The target is the STAS domain-containing protein from Streptomycetaceae, and the binder is an 89-residue minibinder.

Target sequence: MNEAGGTVPLNLSTRRVDGWALAEVAGELDLVTCSQLKGFVGEILADCREPVRLIVNLAEVTFCDAHGLGILAGIHGRARRQGHRVRFVCPEGPVRRLFRLLKGTHALPLYGTMGDALAANDDLM

Starting binder sequence, the first baseline: MSFDPDEPIPGALLIIQVRDGRIIRSAVGVFASEDALEAYLARLRRSSEVLDLPLTQSEIEEYLAAESDPEAFARVVERLAAAARRRAQ

Folding the sequences together gives this model.
């Protein structure tokens, strides 16, 4: 929820494409804002009686701290334990490089574009 | 194209907020652009002194590894804050 008199550092929205729920993430993902993302994703996953296919789109993230990265790893792990499928869109750049360098996040399923994330093949087991 | 984990990672910074001479918050993160960095720092500076320090991969990992041990974390953050002050003059 945004206020007209100031900018909200994190903006979240959702849509559906090709059987995927998409969480669109824009702005700053850090210790202050990461609970908003966790709650937002939690609502998306809670509204389904069947496993959810989720893409978290980070293409419009302008800042991400290590706490924000930890929350993304936690979202992935929790969703997988609940039987959901989660992918992340993260273009080449500083945010993606940090994802790939850190032990807790280097193995997350990152795609450079939404198109790549939607087209990815699930038979890699 | 650097393979040296001891070089600063482009866009990666330690951000330290100081109020009344005390560190009140620290974070390690990356900015997508210089404009994003400038906007972020300007917001924080409205309410606190802000120090920033480029970090290497090994420094980021040291910072993160220490977070679960409050005494070790305080030592790491204070050491890095002193380095940030020297860089700023």
């Amino acid at each position: 929820m945004n206020e007209a008199g100031g900018t909200v550092p994190l903006n979240l929205s959702t849509r559906r494409v090709d059987g995927w729920a998409l969480a669109e993430v824009a702005g700053e993902l850090d210790l202050v804002t990461c609970s908003q993302l966790k709650g937002f994703v939690g609502e998306i996953l809670a509204d389904c009686r069947e496993p959810v296919r989720l893409i978290v789109n980070l293409a419009e993230v302008t800042f991400c701290d290590a706490h924000g990265l930890g929350i993304l790893a936690g979202i992935h792990g929790r969703a997988r334990r609940q039987g959901h499928r989660v992918r992340f869109v993260c273009p080449e750049g500083p945010v993606r490089r940090l994802f790939r360098l850190l032990k807790g996040t280097h193995a997350l399923p990152l795609y450079g574009t939404m198109g790549d994330a939607l087209a990815a093949n699930d038979d890699l087991m | 194209m650097s393979f040296d984990p001891d070089e600063p990672i482009p866009g990666a910074l330690l951000i330290i907020q100081v109020r009344d001479g005390r560190i009140i918050r620290s974070a390690v993160g990356v900015f997508a652009s210089e404009d994003a960095l400038e906007a972020y720092l300007a917001r924080l500076r409205r309410s606190s002194e802000v120090l920033d320090l480029p970090l290497t991969q090994s420094e980021i990992e040291e910072y993160l590894a220490a977070e679960s041990d409050p005494e070790a974390f305080a030592r790491v953050v204070e050491r890095l804050a002193a380095a940030a002050r020297r860089r700023a003059q």

The structures described here, like the binding effects, are computed predictions; nothing has been measured.

The first mutant combines three changes: Ala32→Leu, Tyr40→Gln and Ile60→Val. In the baseline, Ala32 lies in the loop after the binder's second strand, where its backbone hydrogen-bonds with target Thr62 and its side chain touches the same residue. Tyr40, on the first helix, rests against target Glu28 and Phe63, while Ile60, on the second helix, only grazes target Leu98 and Leu102. The mutant is a poorer predicted binder, and the baseline stands. Leu32 and Gln40 keep the contacts of the residues they replace, and Val60 now reaches target Leu101. Binder Ile9 moves from target Leu101 to Arg97, and binder Ile15 gains contact with Phe63. One possible reason is the loss of the aromatic ring at position 40, since glutamine offers target Phe63 a more polar surface, but the three changes are not separated.

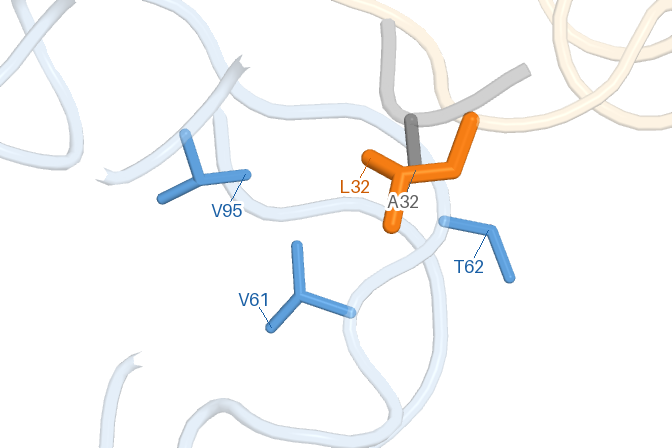
Close-up of Ala32→Leu, with the old side chain in gray, the new one in orange and target residues Val61, Thr62 and Val95 in blue. In every panel, a dashed line is a polar contact in that particular model; only those that persist from model to model count as bonds in the text.

The next mutant carries a single change, Val30→Ala. Val30 sits in the binder's second strand, with its backbone hydrogen-bonded to target Cys64 and its side chain against target Pro94, Val95 and Leu98. This change is predicted to stabilize the complex, so Ala30 enters the baseline. The smaller side chain keeps every one of those contacts, and the backbone of binder Pro10 gains a hydrogen bond to target Arg97. Alanine probably suits this position because it takes up less room against the target's nonpolar surface.

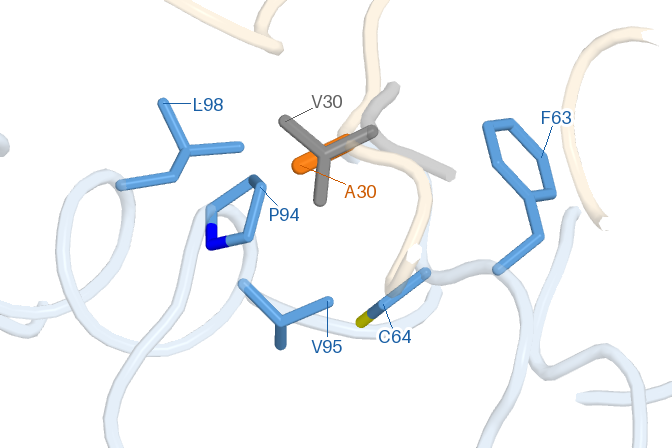
Close-up of Val30→Ala, with target residues Phe63, Cys64, Pro94, Val95 and Leu98.

Two changes follow, Ala30→Phe and Tyr40→Ser. Ala30 has the strand contacts just described, and Tyr40 still covers target Glu28 and Phe63. Together the changes are predicted to destabilize the complex, and neither is kept. Phe30 retains the backbone hydrogen bond and touches Pro94 and Leu98 but not Val95. Ser40 hydrogen-bonds to target Glu28 and loses contact with Phe63. The binder also shifts on the target, giving up the backbone hydrogen bond between Val28 and target Ala66 and the contact between binder Phe3 and target Leu101. The bulk of phenylalanine at position 30 may force this shift, though the loss of the tyrosine ring could contribute.

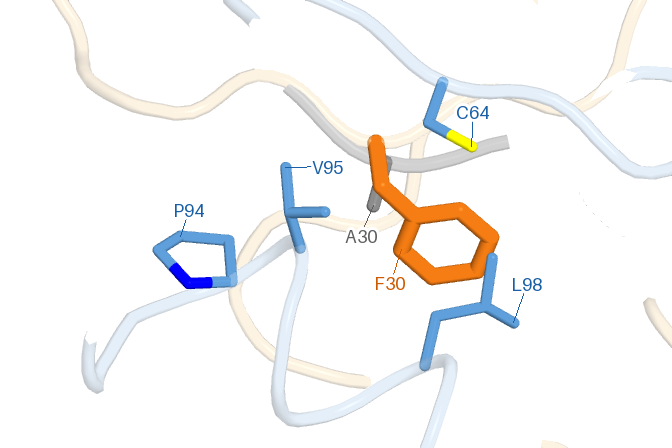
Close-up of Ala30→Phe, with target residues Cys64, Pro94, Val95 and Leu98.

In the next mutant, Ala30→Phe is joined by Ala32→Gln and Glu61→Tyr. Ala32 makes its backbone and side-chain contacts with target Thr62, whereas Glu61, on the second helix, lies at the fringe of target Leu101 and Lys103. The combination underperforms the baseline in silico and is set aside. This happens despite several new contacts: Phe30 reaches target Leu101, Gln32 hydrogen-bonds to the backbone of target Val95, and Tyr61 hydrogen-bonds to the backbone of Leu101 while covering Leu101 and Leu102. Phe30 again loses Val95, and binder Phe3 again loses Leu101. The large ring at position 30 may cost more than the additions return, but the result does not isolate it.

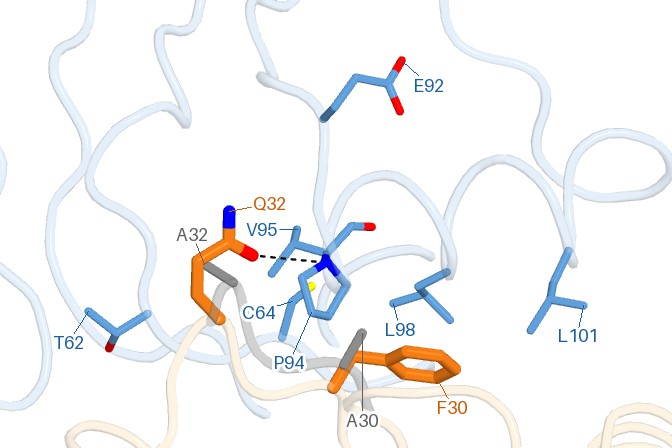
Close-up of Ala30→Phe and Ala32→Gln, with target residues Thr62, Cys64, Glu92, Pro94, Val95, Leu98 and Leu101.

Another triple mutant brings Ile9→Val, Leu13→Tyr and Glu67→Phe. Ile9, in an N-terminal loop, touches target Leu101. Leu13, in the first strand, has no steady contact with the target, and Glu67, on the second helix, hydrogen-bonds to target His67 and lies against it. The predicted effect is positive, and all three changes join the baseline. Val9 now touches target Arg97, Tyr13 remains without steady contact, and Phe67 covers target Ala66 and His67. Binder Ile60 gains contact with Leu101, while binder Phe3 loses it. Replacing a charged side chain with an aromatic one beside Ala66 may help, although the gain belongs to the set rather than to any one member.

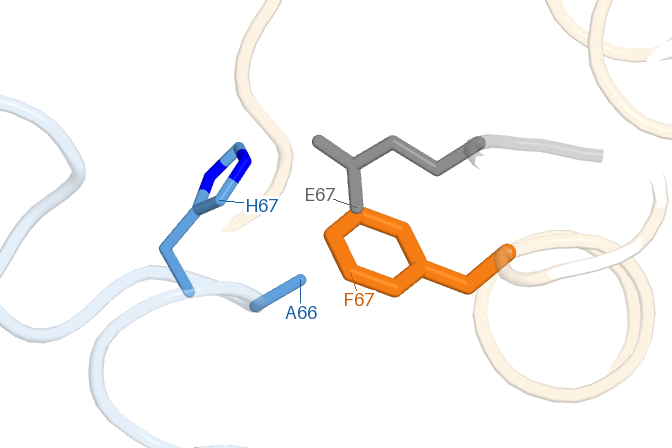
Close-up of Glu67→Phe, with target residues Ala66 and His67.

Val28→Ala and Leu37→Arg come next. Val28, in the second strand, meets the target through a backbone hydrogen bond with Ala66; Leu37, on the first helix, has no steady target contact. The pair leaves predicted binding essentially unchanged, so the baseline keeps valine and leucine. Ala28 preserves the hydrogen bond, Arg37 makes no steady contact, and binder Tyr63 gains contact with target Ala66. The flat result is consistent with position 28 working mainly through its backbone.

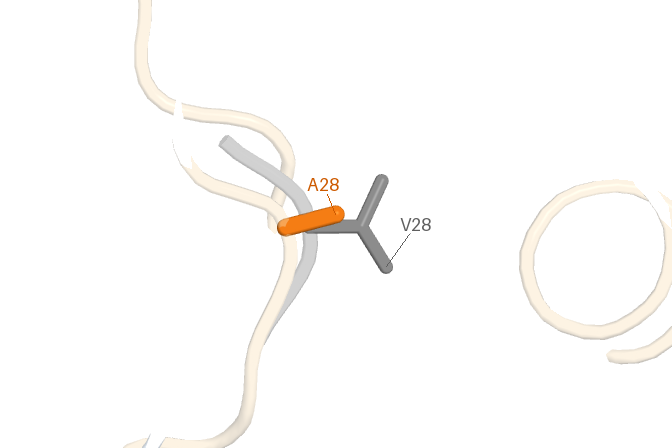
Close-up of Val28→Ala, where no target residue is close enough to be drawn.

The following mutant has Ala36→Asp, Arg43→Glu and Phe67→Met. Ala36 and Arg43 both sit on the first helix, the former against target Thr62 and the latter in a salt bridge with target Glu28. Phe67 covers target Ala66 and His67. The set is predicted to destabilize the complex severely, and the baseline is retained. Asp36 and Glu43 have no steady target contacts, whereas Met67 keeps both of those made by Phe67. The binder shifts, and Ala30 loses its backbone hydrogen bond with Cys64 and its contacts with Pro94 and Val95. Ala30 and Ala32 now touch target Arg97, and binder Ala12 touches Leu101. The likeliest single reason is charge: glutamate at position 43 would repel target Glu28, where arginine attracts it.

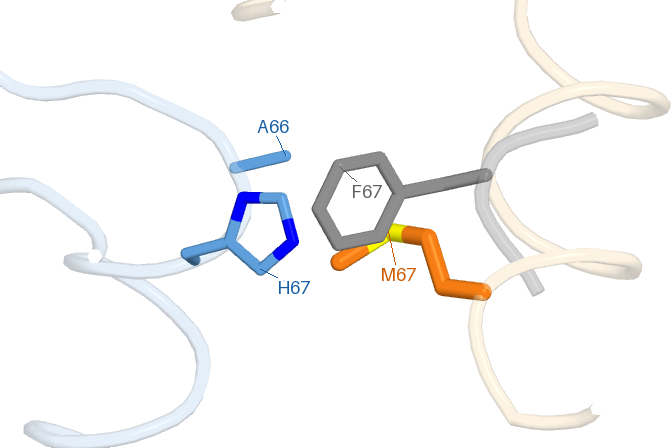
Close-up of Phe67→Met, with target residues Ala66 and His67.

Ala30→Leu, Arg46→Leu and Glu61→Leu are then tried together. Ala30 has its usual strand contacts, Arg46 on the first helix has no steady one, and Glu61 barely reaches target Leu101. This mutant is a poorer predicted binder than the baseline, which does not change. Leu30 keeps the hydrogen bond with Cys64 but loses Val95, Leu46 stays clear of the target, and Leu61 settles against Leu101. Binder Phe3 gains contact with target Arg97, while Val28 loses its backbone hydrogen bond with Ala66. Extra bulk at position 30 is again a plausible cause, unproven in this combination.

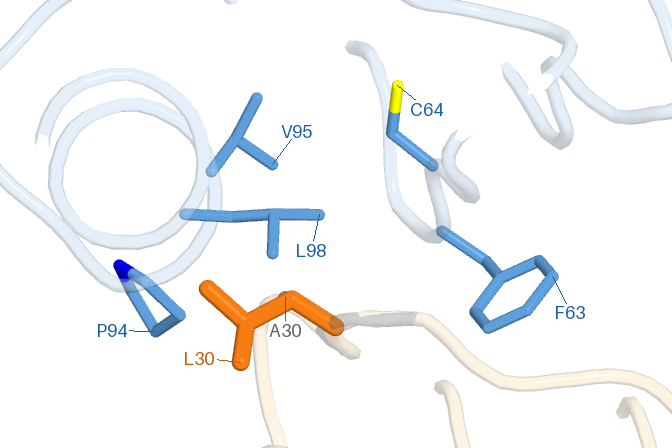
Close-up of Ala30→Leu, with target residues Phe63, Cys64, Pro94, Val95 and Leu98.

Phe67→Leu is tested alone, replacing the ring that lies against target Ala66 and His67. The predicted effect is negligible, and phenylalanine stays. Leu67 has no steady target contact, yet binder Phe3 picks up Arg97. That new contact may offset the loss, but the contacts alone do not settle why the balance is so even.

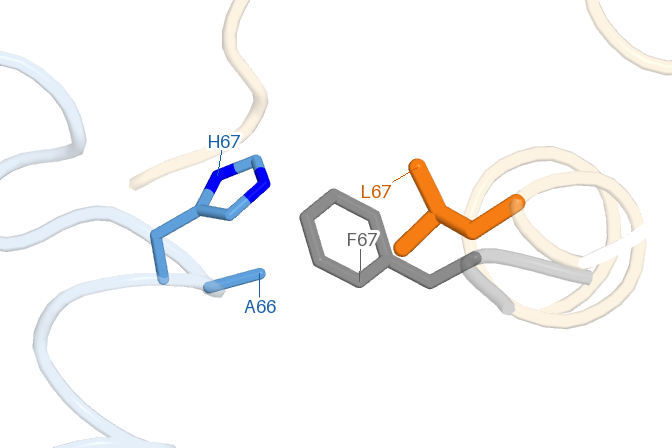
Close-up of Phe67→Leu, with target residues Ala66 and His67.

Ala30→Phe now appears by itself, at the strand position that touches target Pro94, Val95 and Leu98. It is predicted to destabilize the complex strongly, and alanine remains. Phe30 holds the backbone hydrogen bond with Cys64 and gains Arg97, but it loses Val95, and binder Gln57 and Ile60 both lose target Leu101. With no other change present, the penalty belongs to phenylalanine, probably because its size disturbs the packing of the second helix.

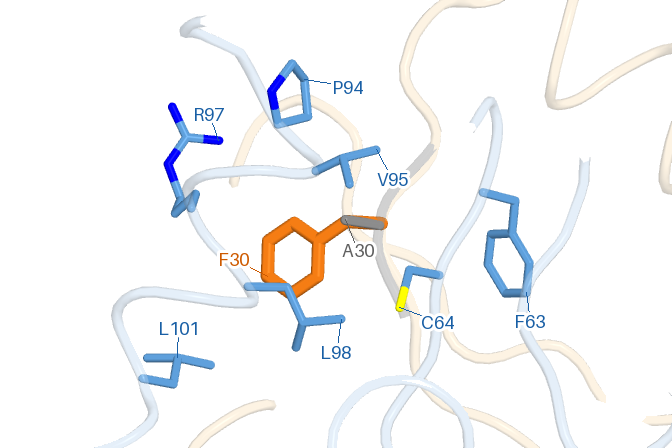
Close-up of Ala30→Phe, with target residues Phe63, Cys64, Pro94, Val95, Arg97, Leu98 and Leu101.

Two changes on the second helix follow, Glu61→Arg and Leu64→Phe. Glu61 only skims target Leu101, and Leu64 lies against the same residue. The pair outperforms the baseline in silico, and both changes are carried forward. Arg61 hydrogen-bonds to the backbone of Leu101 and covers its side chain, while Phe64 touches target Ala66 and Leu102. The broader aromatic surface and the new hydrogen bond may both help; their shares cannot be separated.

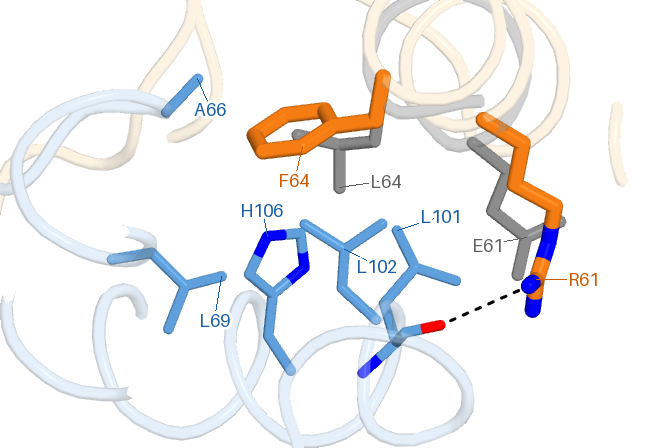
Close-up of Leu64→Phe and Glu61→Arg, with target residues Ala66, Leu69, Leu101, Leu102 and His106.

The next mutant combines Ala27→Arg, Ala30→Trp and Phe67→Ile. Ala27, in the second strand, barely meets target Asp65; Ala30 has its familiar contacts; Phe67 now touches only Ala66. The predicted effect is strongly negative, and none of the changes is kept. Arg27 does form a salt bridge with target Asp30, but Trp30 trades Val95 for Arg97 and Ile67 loses steady contact. Elsewhere, Val28 loses its backbone hydrogen bond with Ala66, Gln57 loses Leu101, and Arg61 loses its hydrogen bond to the backbone of Leu101. The size of tryptophan is the probable cause, in line with the result for phenylalanine alone.

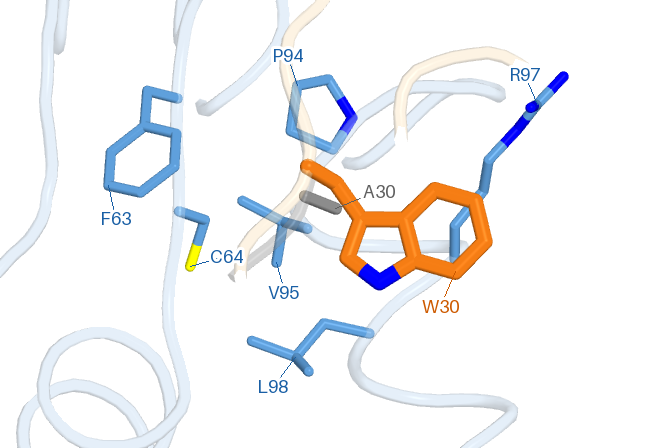
Close-up of Ala30→Trp, with target residues Phe63, Cys64, Pro94, Val95, Arg97 and Leu98.

Pro10→Ala, Asp52→Ser and Gln57→Glu form another triple. Pro10, in the N-terminal loop, grazes target Pro94 and Arg97; Asp52, in the third strand, has no steady target contact; Gln57, on the second helix, lies against Leu101. The mutant is predicted to bind about as well as the baseline, which is left as it is. All three positions keep their previous relation to the target, which fits the lack of a clear effect.

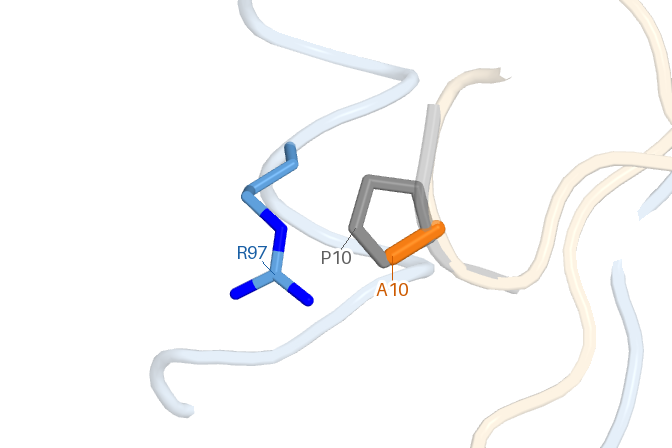
Close-up of Pro10→Ala, with target residue Arg97.

Val28→Ala returns with Gln57→Ala and Ile60→Val. Val28 contributes its backbone hydrogen bond with target Ala66, and Gln57 and Ile60 both touch Leu101. Again there is no meaningful predicted difference, and the baseline holds. Ala28 and Ala57 keep their contacts, and Val60 adds Leu102. Binder Phe3 gains Arg97 and Leu101, and Phe64 gains Asp65. Because the nonpolar contacts at Leu101 survive the trimming, a small effect is unsurprising.

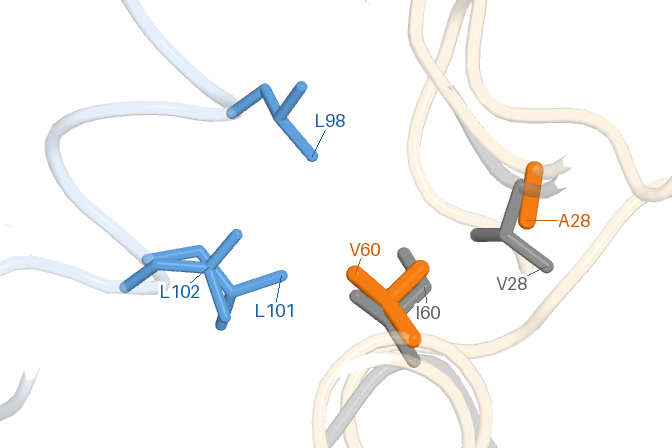
Close-up of Ile60→Val and Val28→Ala, with target residues Leu98, Leu101 and Leu102.

Val28→Ala is next paired with Glu62→Ala, a change on the second helix at a residue without steady target contact. This mutant is also predicted to be level with the baseline, and neither change is adopted. Ala28 keeps the backbone hydrogen bond with target Ala66, and Ala62 touches nothing steadily, so the interface offers little reason for a difference.

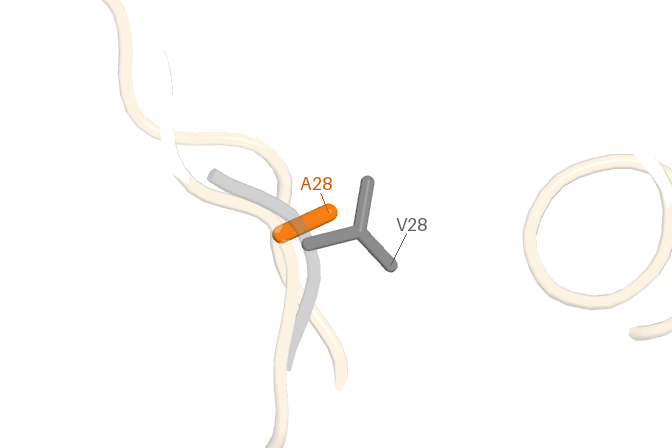
Close-up of Val28→Ala, where no target residue is close enough to be drawn.

Finally, Ala39→Arg alters a first-helix residue that has no steady contact with the target. Its predicted effect is neutral, and alanine stays. Arg39 barely reaches target Thr62, so the added charge seems to find no useful partner.

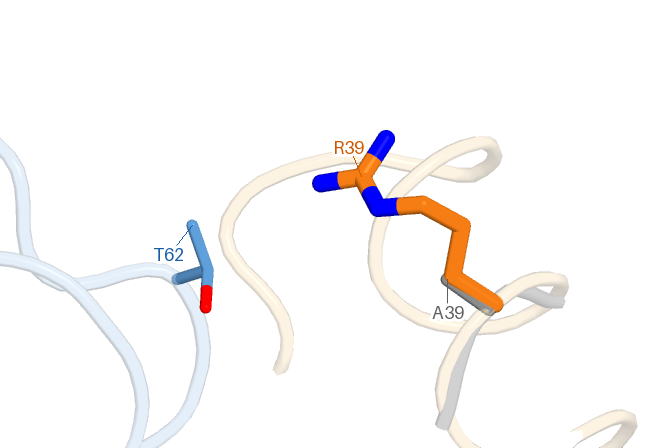
Close-up of Ala39→Arg, with target residue Thr62.

The best predicted binder is therefore the baseline carrying Ile9→Val, Leu13→Tyr, Val30→Ala, Glu61→Arg, Leu64→Phe and Glu67→Phe. It is a far better predicted binder than the starting design.

Final binder sequence: MSFDPDEPVPGAYLIIQVRDGRIIRSAVGAFASEDALEAYLARLRRSSEVLDLPLTQSEIREYFAAFSDPEAFARVVERLAAAARRRAQ

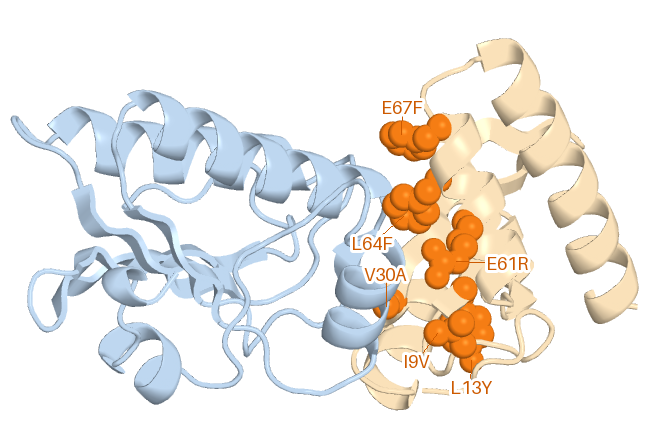
The whole final complex, with the target in pale blue, the binder in pale orange and the side chains that differ from the start shown as orange spheres.

For this target, the predictions favor a binder whose second strand runs backbone hydrogen bonds to Ala66, Cys64 and Thr62, with a small residue at position 30. There, alanine beats valine and phenylalanine in single changes, and leucine and tryptophan appear only in mutants that lose ground. Bulk at this position is the clearest thing to avoid. Position 28 accepts valine or alanine, as its backbone does the work.

On the first helix, the predictions favor a positive charge at position 43, facing target Glu28, and an aromatic residue at position 40, beside Glu28 and Phe63. Small alanines at positions 32 and 36 suit Thr62. The alternatives at these four positions fail only in company, so these preferences remain tentative.

On the second helix, Arg61 and Phe64 are favored as a pair around Leu101, Leu102 and Ala66. Position 57 tolerates glutamine, glutamate or alanine, and position 60 appears to accept isoleucine or valine. Phe67 arrives with a favorable set, but leucine performs equally well there, so an aromatic ring is not a firm requirement. Across the interface, new contacts are no guarantee of a better predicted binder when they disturb the packing around position 30.